Client: Which surface of the target does this binder cover?

Consultant: It lies across several strands and their neighbouring loops on a TNT domain-containing protein from Arsukibacterium sp. MJ3. The patch mixes hydrophobic side chains, exposed backbone and acidic groups.

Client: The target sequence is: MKLGKQTSKRLTRKVDDVVWPPNRGFDGDSVPASLIPGAKIDRFGSPHGTFVSPDGTPFSARSLPASSANKPLNTYVVVKPIQVEAGNAAPWFNQPGGGIQFELPKTVQELVDSGHLK

The starting minibinder, 83 residues long, is: MSVEELEKELEKILKKLGLKPSPIPGVTGPEGNPFNWLFFQFSPRMVKRRAKELGKEKEAEEWEKLKKEYKKALKKLWEKEKQ

Here is the predicted structure of the unmutated complex.
């Protein structure tokens, strides 16, 4: 009998009862906007996501899963103009939300690689 | 209404609700306006909640209507500037 503990753990962990927010997490409307050189933005955890906030936005205003608070808060500086969708985070994950969120056109890592963020 | 007229009306309503907008550095809208901040700083829930506390629910309804018009006007300007 093959030991399938890793497969079972992955299947169990892939069964996710988390309900993700609609509208990509925006509370109501989002609008197009541009981030200009010198702007500071940040994000908890991995650079492989597309959502960031103005530097220093309180954690509870971001409507992230509570586990995200344990991840590093990484700050980036805009080097070249980036067009984004801007709006407010809806309440979700038992967090009040209401903070500003920007949806980037590419992941943070991709924008670092292209020289748009540092 | 123009983007500028909509911004003035939106700000006027926020002031009636005692909500004081402040700038968000590094964000611009079309035409390079560095102050595209008035419309993100207060979520619809915050505006509705404040309006209810003050008995000014009609002002919150008007604010939301004007914000939708503002979004349309901004998108038109963005499209025009890129073409």
């Amino acid at each position: 009998m093959k030991l399938g503990k890793q497969t079972s753990k992955r299947l169990t962990r892939k069964v996710d009862d988390v309900v993700w927010p609609p509208n990509r997490g925006f509370d109501g409307d989002s609008v197009p906007a541009s981030l200009i050189p010198g702007a500071k933005i940040d994000r908890f955890g991995s650079p492989h996501g597309t959502f960031v906030s103005p530097d220093g936005t309180p954690f509870s205003a971001r409507s992230l899963p509570a586990s995200s608070a344990n991840k590093p808060l990484n700050t980036y500086v805009v080097v070249k103009p980036i067009q984004v969708e801007a709006g407010n985070a809806a309440p979700w994950f038992n967090q009040p939300g209401g903070g500003i969120q920007f949806e980037l056109p590419k992941t943070v890592q991709e924008l670092v690689d292209s020289g748009h963020l540092k | 209404m123009s983007v500028e007229e909509l911004e003035k009306e939106l700000e006027k309503i926020l002031k009636k609700l005692g909500l004081k907008p402040s700038p968000i550095p590094g964000v611009t809208g079309p035409e390079g306006n560095p102050f595209n901040w008035l419309f993100f700083q207060f979520s619809p829930r915050m505006v509705k909640r404040r309006a209810k506390e003050l008995g000014k629910e009609k002002e919150a309804e008007e604010w939301e209507k004007l914000k939708k018009e503002y979004k349309k006007a901004l998108k038109k300007l963005w499209e025009k500037e890129k073409q």

How do they meet?

Consultant: All the structures and effects I describe are computed rather than measured. Binder loop residues Gly26 and Thr28 pair with the target's backbone, Phe40 rests on its strands, and helices 2 and 3 add further contacts. Each step mutates the template, meaning the best design so far. Residues are the binder's unless I assign them to the target.

Client: Do G26R and K71F make the binder stick better?

Consultant: No, predicted binding is worse, and the template stays. Gly26 shares a backbone hydrogen bond with target Ile36, while Lys71 in helix 3 forms a salt bridge with target Asp29. The mutant cannot be placed reliably. Crowding the loop or removing the charge could be responsible.

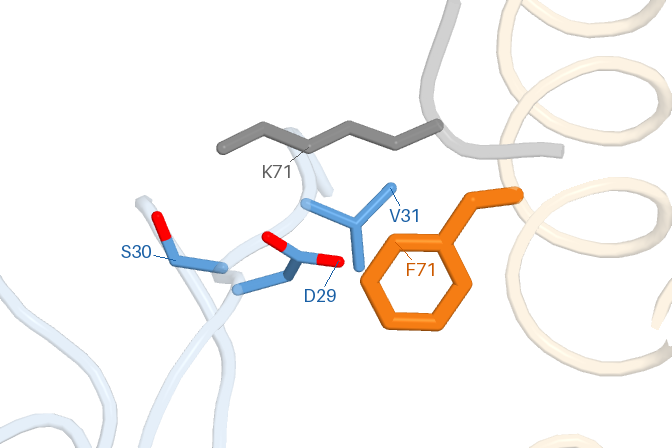
K71F near target Asp29 and Val31, with the old side chain gray, the new one orange and target residues blue. Here and below, any dashes link polar atoms that lie close in one sampled model; some don't hold up in repeat predictions, and the text doesn't count them.

Client: After V27A and K67R, how well does it bind?

Consultant: Probably about as well as before, so neither is kept. In the loop, alanine touches target Phe102 just as valine does. Arg67 in helix 3 trades a glancing contact with target Asn88 for a salt bridge to target Asp29, without a net gain for the pair.

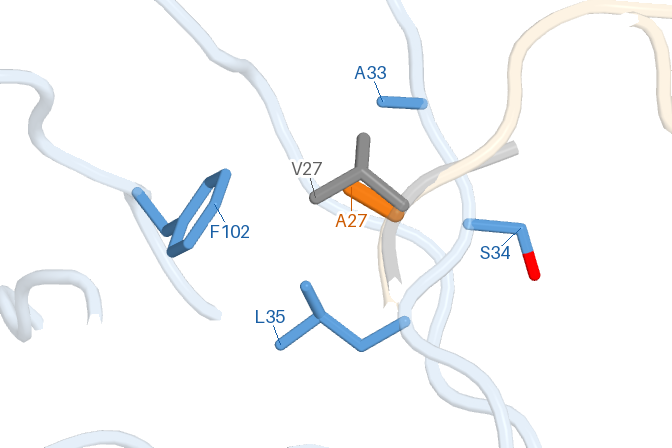
V27A beside target Leu35 and Phe102.

Client: Is R45Q likely to make it stickier?

Consultant: No, likely unchanged, and the template stands. Glutamine at this helix 2 position still touches target Pro91 but loses arginine's salt bridge to target Asp27, suggesting that this particular bridge contributes little.

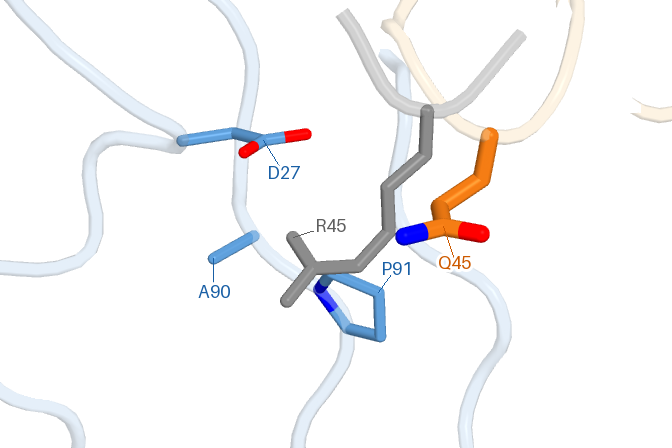
R45Q with target Asp27 and Pro91.

Client: Evaluate L74V with K75R against the template.

Consultant: The pair probably outperforms it, and both are carried forward. In helix 3, position 74 shifts its contact from target Val31 to Pro32. Where Lys75 only grazes that proline, arginine rests against it, hydrogen-bonds to the backbone of target Ser30 and forms a salt bridge with target Glu85. Its broad guanidinium group can serve several partners at once.

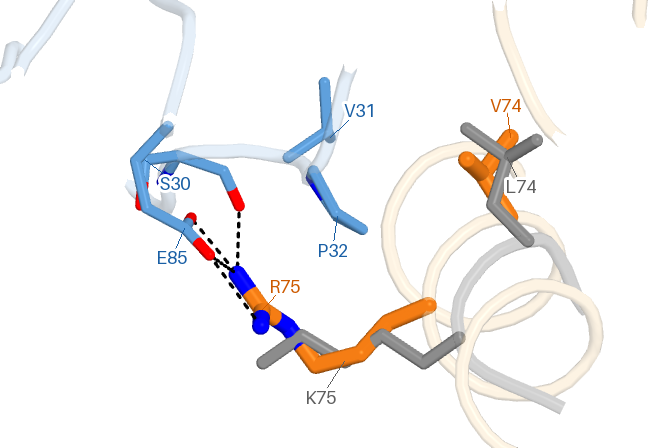
L74V and K75R with target Ser30, Val31, Pro32 and Glu85.

Client: Does S43T improve binding?

Consultant: No, predicted binding stays roughly where it is, and serine remains. Either small hydroxyl side chain at this loop position meets target Asn88 and Gly98, so threonine's extra methyl seems to add nothing.

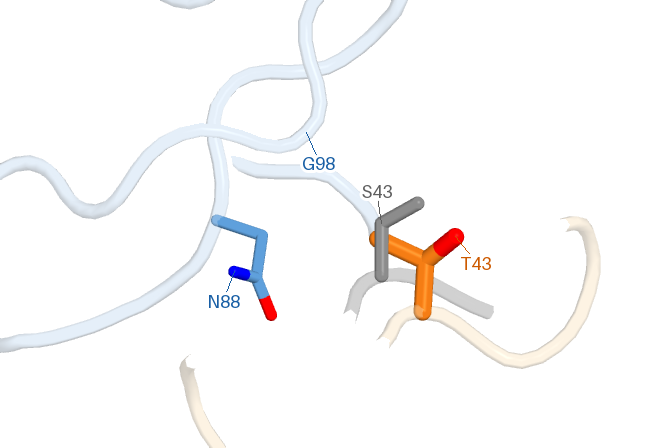
S43T beside target Asn88 and Gly98.

Client: How well does it bind after F40A, F42M and W78V?

Consultant: Probably less well, so all are dropped. Ala40 loses phenylalanine's packing against target Val31, Gly87 and Ile100, and its backbone hydrogen bond to target Asn88. In helix 3, Trp78 spans target Pro32, Ala33, Ser34 and Gln83, whereas valine reaches only the proline. Loop position 42 skims target Asn88 either way. Lost aromatic surface is a plausible cause, though the blame cannot be divided.

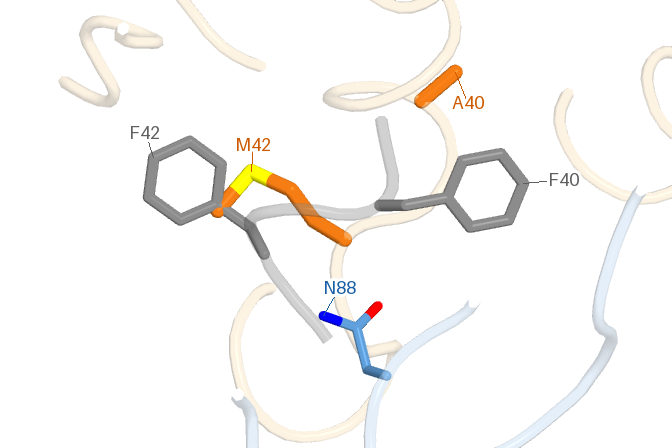
F40A and F42M near target Asn88, with the old binder laid onto the new pose.

Client: Is R75K likely to make the binder stickier?

Consultant: No, likely less sticky, so arginine stays. Lysine touches target Pro32 but loses the bonds to target Ser30 and Glu85. This reversal isolates position 75 and supports crediting arginine in the earlier gain.

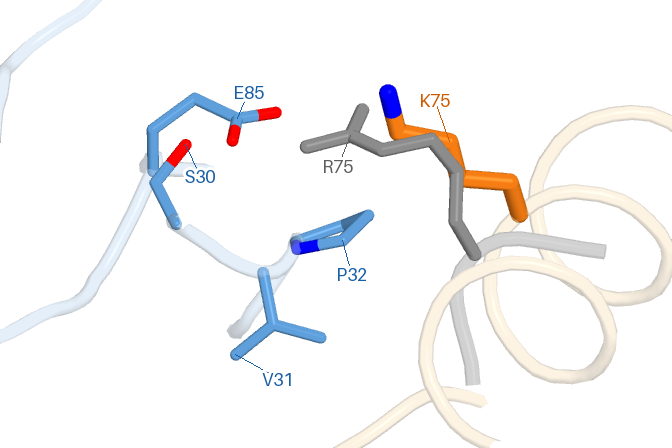
R75K with target Ser30, Pro32 and Glu85.

Client: How does F42S compare with the template?

Consultant: It probably underperforms and is set aside. Phe42 only brushes target Asn88, and serine makes no lasting contact. Elsewhere, Ser43 leaves target Gly98 and Lys67 loses a hydrogen bond to target Asn88, although Trp78 gains one to target Gln83. The ring may help shape its own loop.

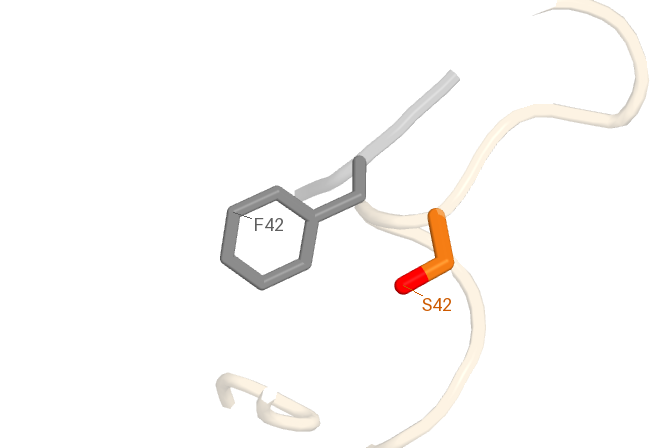
F42S, with no target residue close enough to draw.

Client: Do G26A and W78H make it stick better?

Consultant: No, predicted binding is far worse, and neither is kept. There is no dependable bound arrangement to inspect. Glycine may allow a backbone shape needed to pair with target Ile36, and histidine offers less surface than tryptophan for the stretch around target Pro32. Either or both could matter.

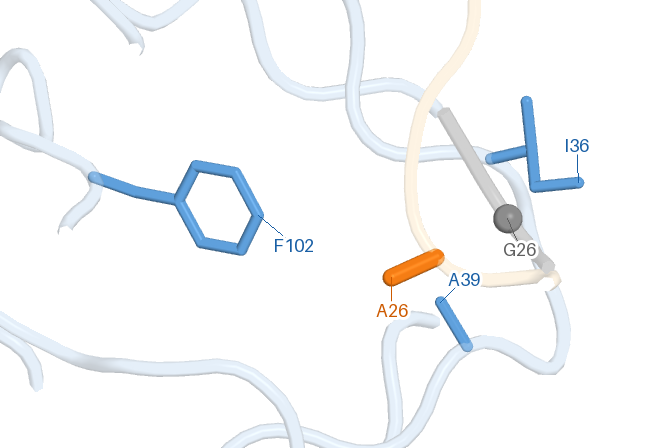
G26A near target Ile36, Ala39 and Phe102.

Client: After T28V, F40L and S43M, how well does it bind?

Consultant: Probably less well, leaving the template unchanged. Val28 preserves the backbone bond to target Ser34. Leu40 still meets target Gly87 and Asn88 but loses target Val31 and Ile100, while Met43 holds target Gly98 and gives up target Asn88. I suspect leucine cannot cover what the ring does, but this step does not isolate it.

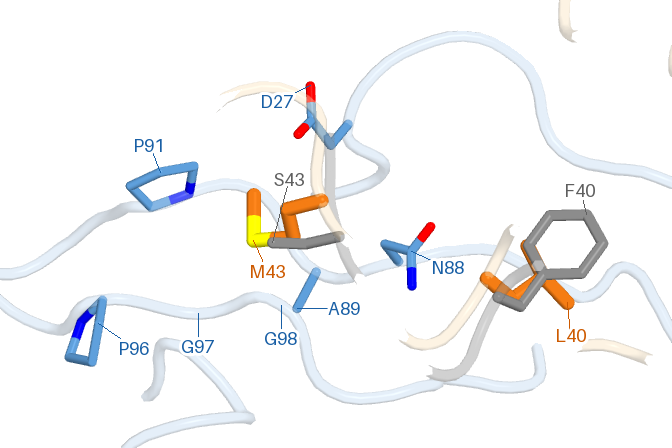
F40L and S43M with target Asn88, Pro96 and Gly98.

Client: Is F35Y likely to make it stickier?

Consultant: No, likely unchanged, so phenylalanine stays. Phe35 reaches target Val31 and Ala33 from a loop, whereas the more polar tyrosine has no steady partner. Those contacts appear dispensable.

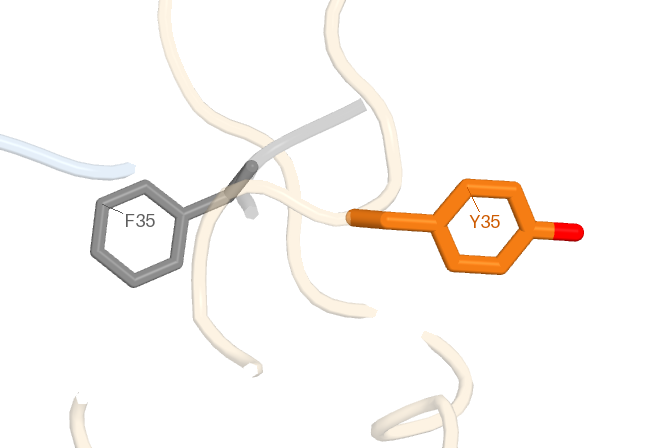
F35Y, with the old binder laid onto the new pose and no target residue near enough to draw.

Client: Evaluate R45Y, V74A and K82R together.

Consultant: They probably underperform the template and are discarded. Tyr45 loses target Asp27 and Pro91, and Ala74 falls short of target Pro32. Position 82 in helix 3 only grazes target Gln83 either way. Since position 45 tolerates glutamine, lost packing at 74 is a reasonable suspect, though tyrosine may carry its own cost.

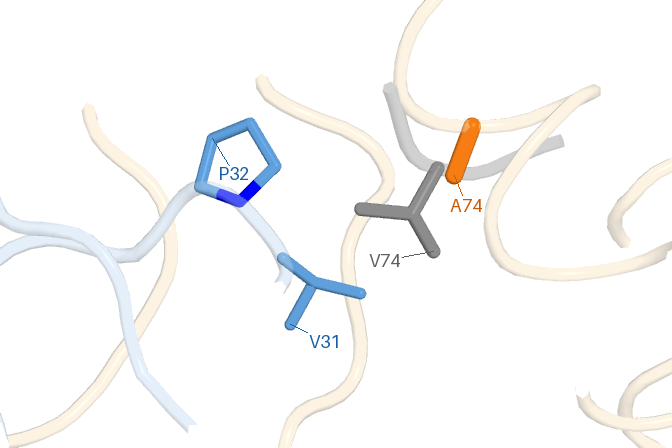
V74A beside target Val31 and Pro32.

Client: Does W78K help it stick?

Consultant: No, binding is predicted to worsen, so tryptophan stays. Lysine touches target Pro32 and hydrogen-bonds to target Gln83, but loses target Ala33 and Ser34. A thin, flexible chain apparently cannot replace a broad ring lying across this strand.

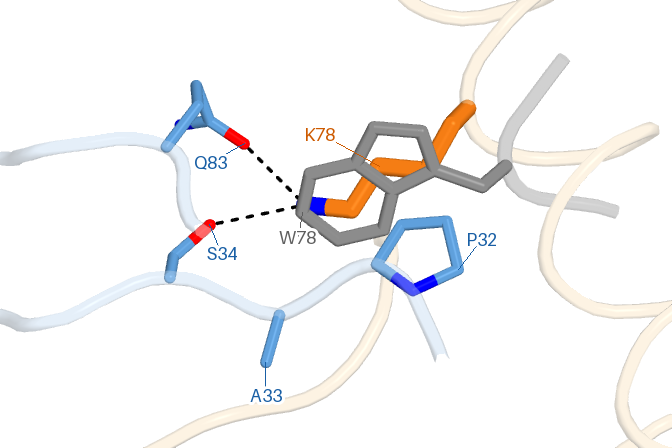
W78K with target Pro32, Ala33, Ser34 and Gln83.

Client: How well does it bind with T28V and F40I?

Consultant: Probably less well, and both are dropped. Val28 again keeps its backbone bond. Ile40 meets target Ala86 and Gly87 and retains the bond to target Asn88, but loses target Val31 and Ile100. Alanine and leucine lose these too, which points toward phenylalanine, although each replacement comes with other mutations.

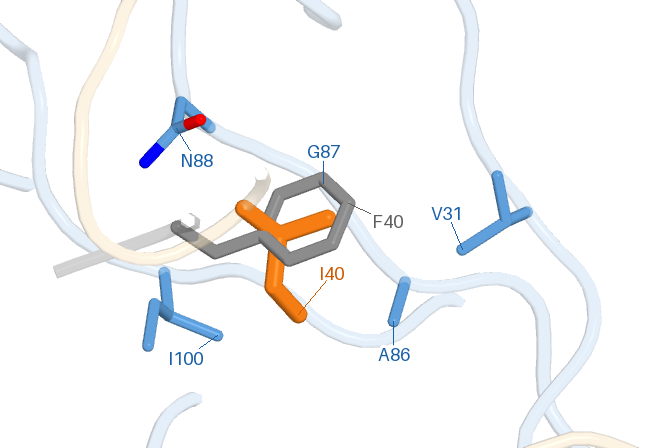
F40I among target Val31, Ala86, Gly87, Asn88 and Ile100.

Client: Are E31K, P44K and R75K likely to make it stickier?

Consultant: No, likely less sticky, so the template holds. Loop position 31 has no steady target contact in either form. In helix 2, Pro44 rests against target Asp27, which lysine hardly reaches. Lys75 again loses target Ser30 and Glu85, and that mutation alone could account for the decline.

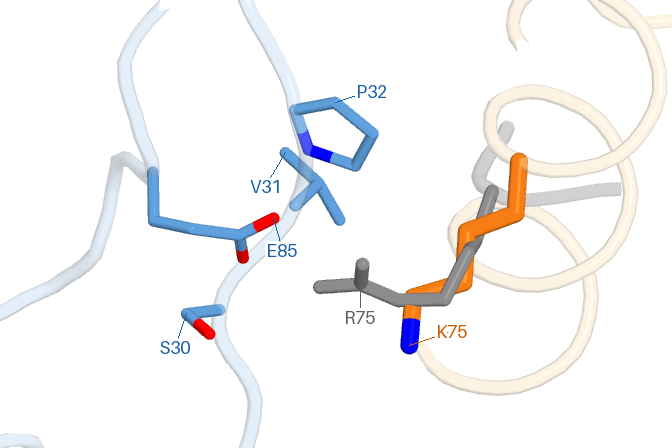
R75K near target Ser30, Val31, Pro32 and Glu85.

Client: How does R45K compare with the template?

Consultant: It probably matches it and is not adopted. Lysine keeps the charge but loses both the salt bridge to target Asp27 and the contact with target Pro91. Again, Arg45 seems to carry little of the load.

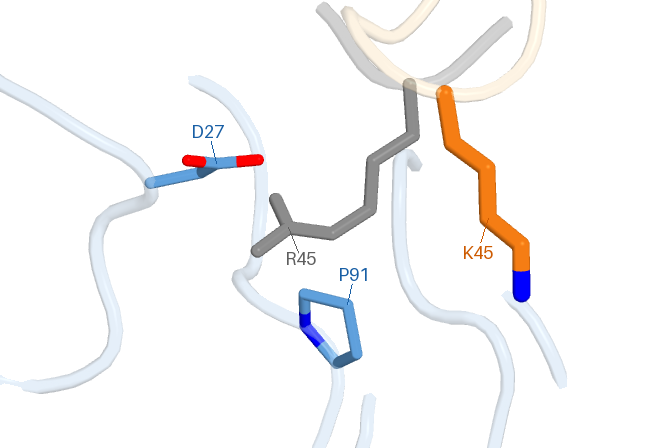
R45K with target Asp27 and Pro91.

Client: Does W63Y make the binder stick better?

Consultant: Yes, predicted binding improves, and Tyr63 joins the template. Neither aromatic at this helix 3 position steadily touches the target, and Ser43 even loses target Gly98. The contacts do not explain the gain.

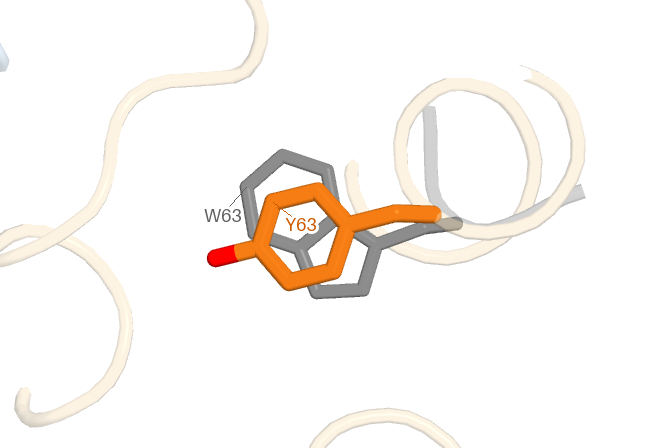
W63Y, with no target residue close enough to draw.

Client: After T28E, W37Y and P44R, how well does it bind?

Consultant: Probably better, and all three are carried forward. Glu28 preserves the backbone bond to target Ser34 and the packing against target Ile36. Loop position 37 has no stable target contact before or after. Pro44 has none in this template either, but arginine forms a salt bridge with target Asp27, while Arg45 lets go of target Asp27 and Pro91. Position 44 may present the charge better, though its share is not isolated.

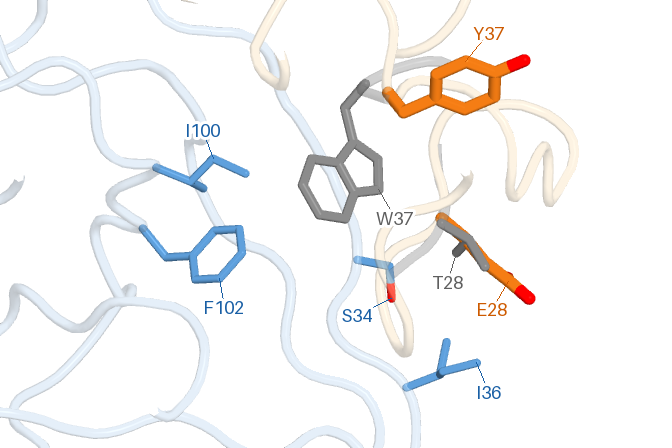
T28E and W37Y with target Ser34, Ile36, Ile100 and Phe102.

Client: Are I24L, E28D and K67R likely to make it stickier?

Consultant: No, likely far less sticky, so none is kept. Loop residue 24 moves from target Ile100 to Pro54, Asp28 keeps glutamate's contacts, and Arg67 merely skims target Asp29 as well as Asn88. Lys71 also loses its hydrogen bond to the backbone of target Asp29. Altered packing may contribute, but these modest shifts do not explain so large a drop.

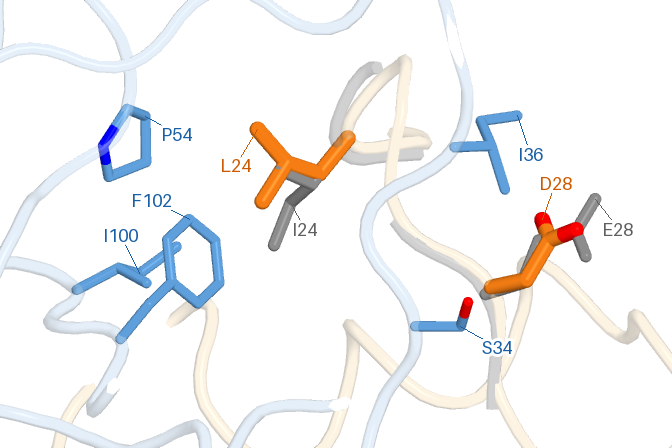
E28D and I24L with target Ser34, Ile36, Pro54 and Ile100.

Client: Which design comes out best overall?

Consultant: The one carrying T28E, W37Y, P44R, W63Y, L74V and K75R, which is predicted to bind far better than the start, with a confidently modelled interface. Its sequence is: MSVEELEKELEKILKKLGLKPSPIPGVEGPEGNPFNYLFFQFSRRMVKRRAKELGKEKEAEEYEKLKKEYKKAVRKLWEKEKQ

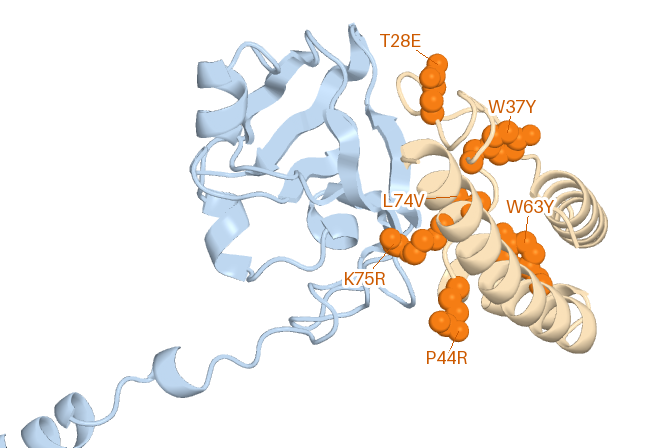
The final complex, with the target pale blue, the binder pale orange and side chains that differ from the start as orange spheres.

Client: What does this target want from a binder?

Consultant: The predictions favor broad aromatic packing with well-placed arginines alongside. The clearest evidence supports Trp78, lying across target Pro32 to Ser34, and Arg75, linking target Ser30 and Glu85. Lysine falls short at both. Combined mutations suggest keeping phenylalanine at 40 and isoleucine at 24 against target Ile100, a hydrophobic side chain larger than alanine at 74, and arginine at 44 facing target Asp27.

The favored design also pairs its backbone with target Ile36 and Ser34 through Gly26 and Glu28, and sets Lys71 beside target Asp29. Phe42 and Tyr63 are preferred despite little or no direct contact, while positions 35, 43 and 45 tolerate some substitution. The predictions argue against shrinking the contacting aromatics, tentatively against enlarging Gly26, and against assuming that a similar side chain will do the same job.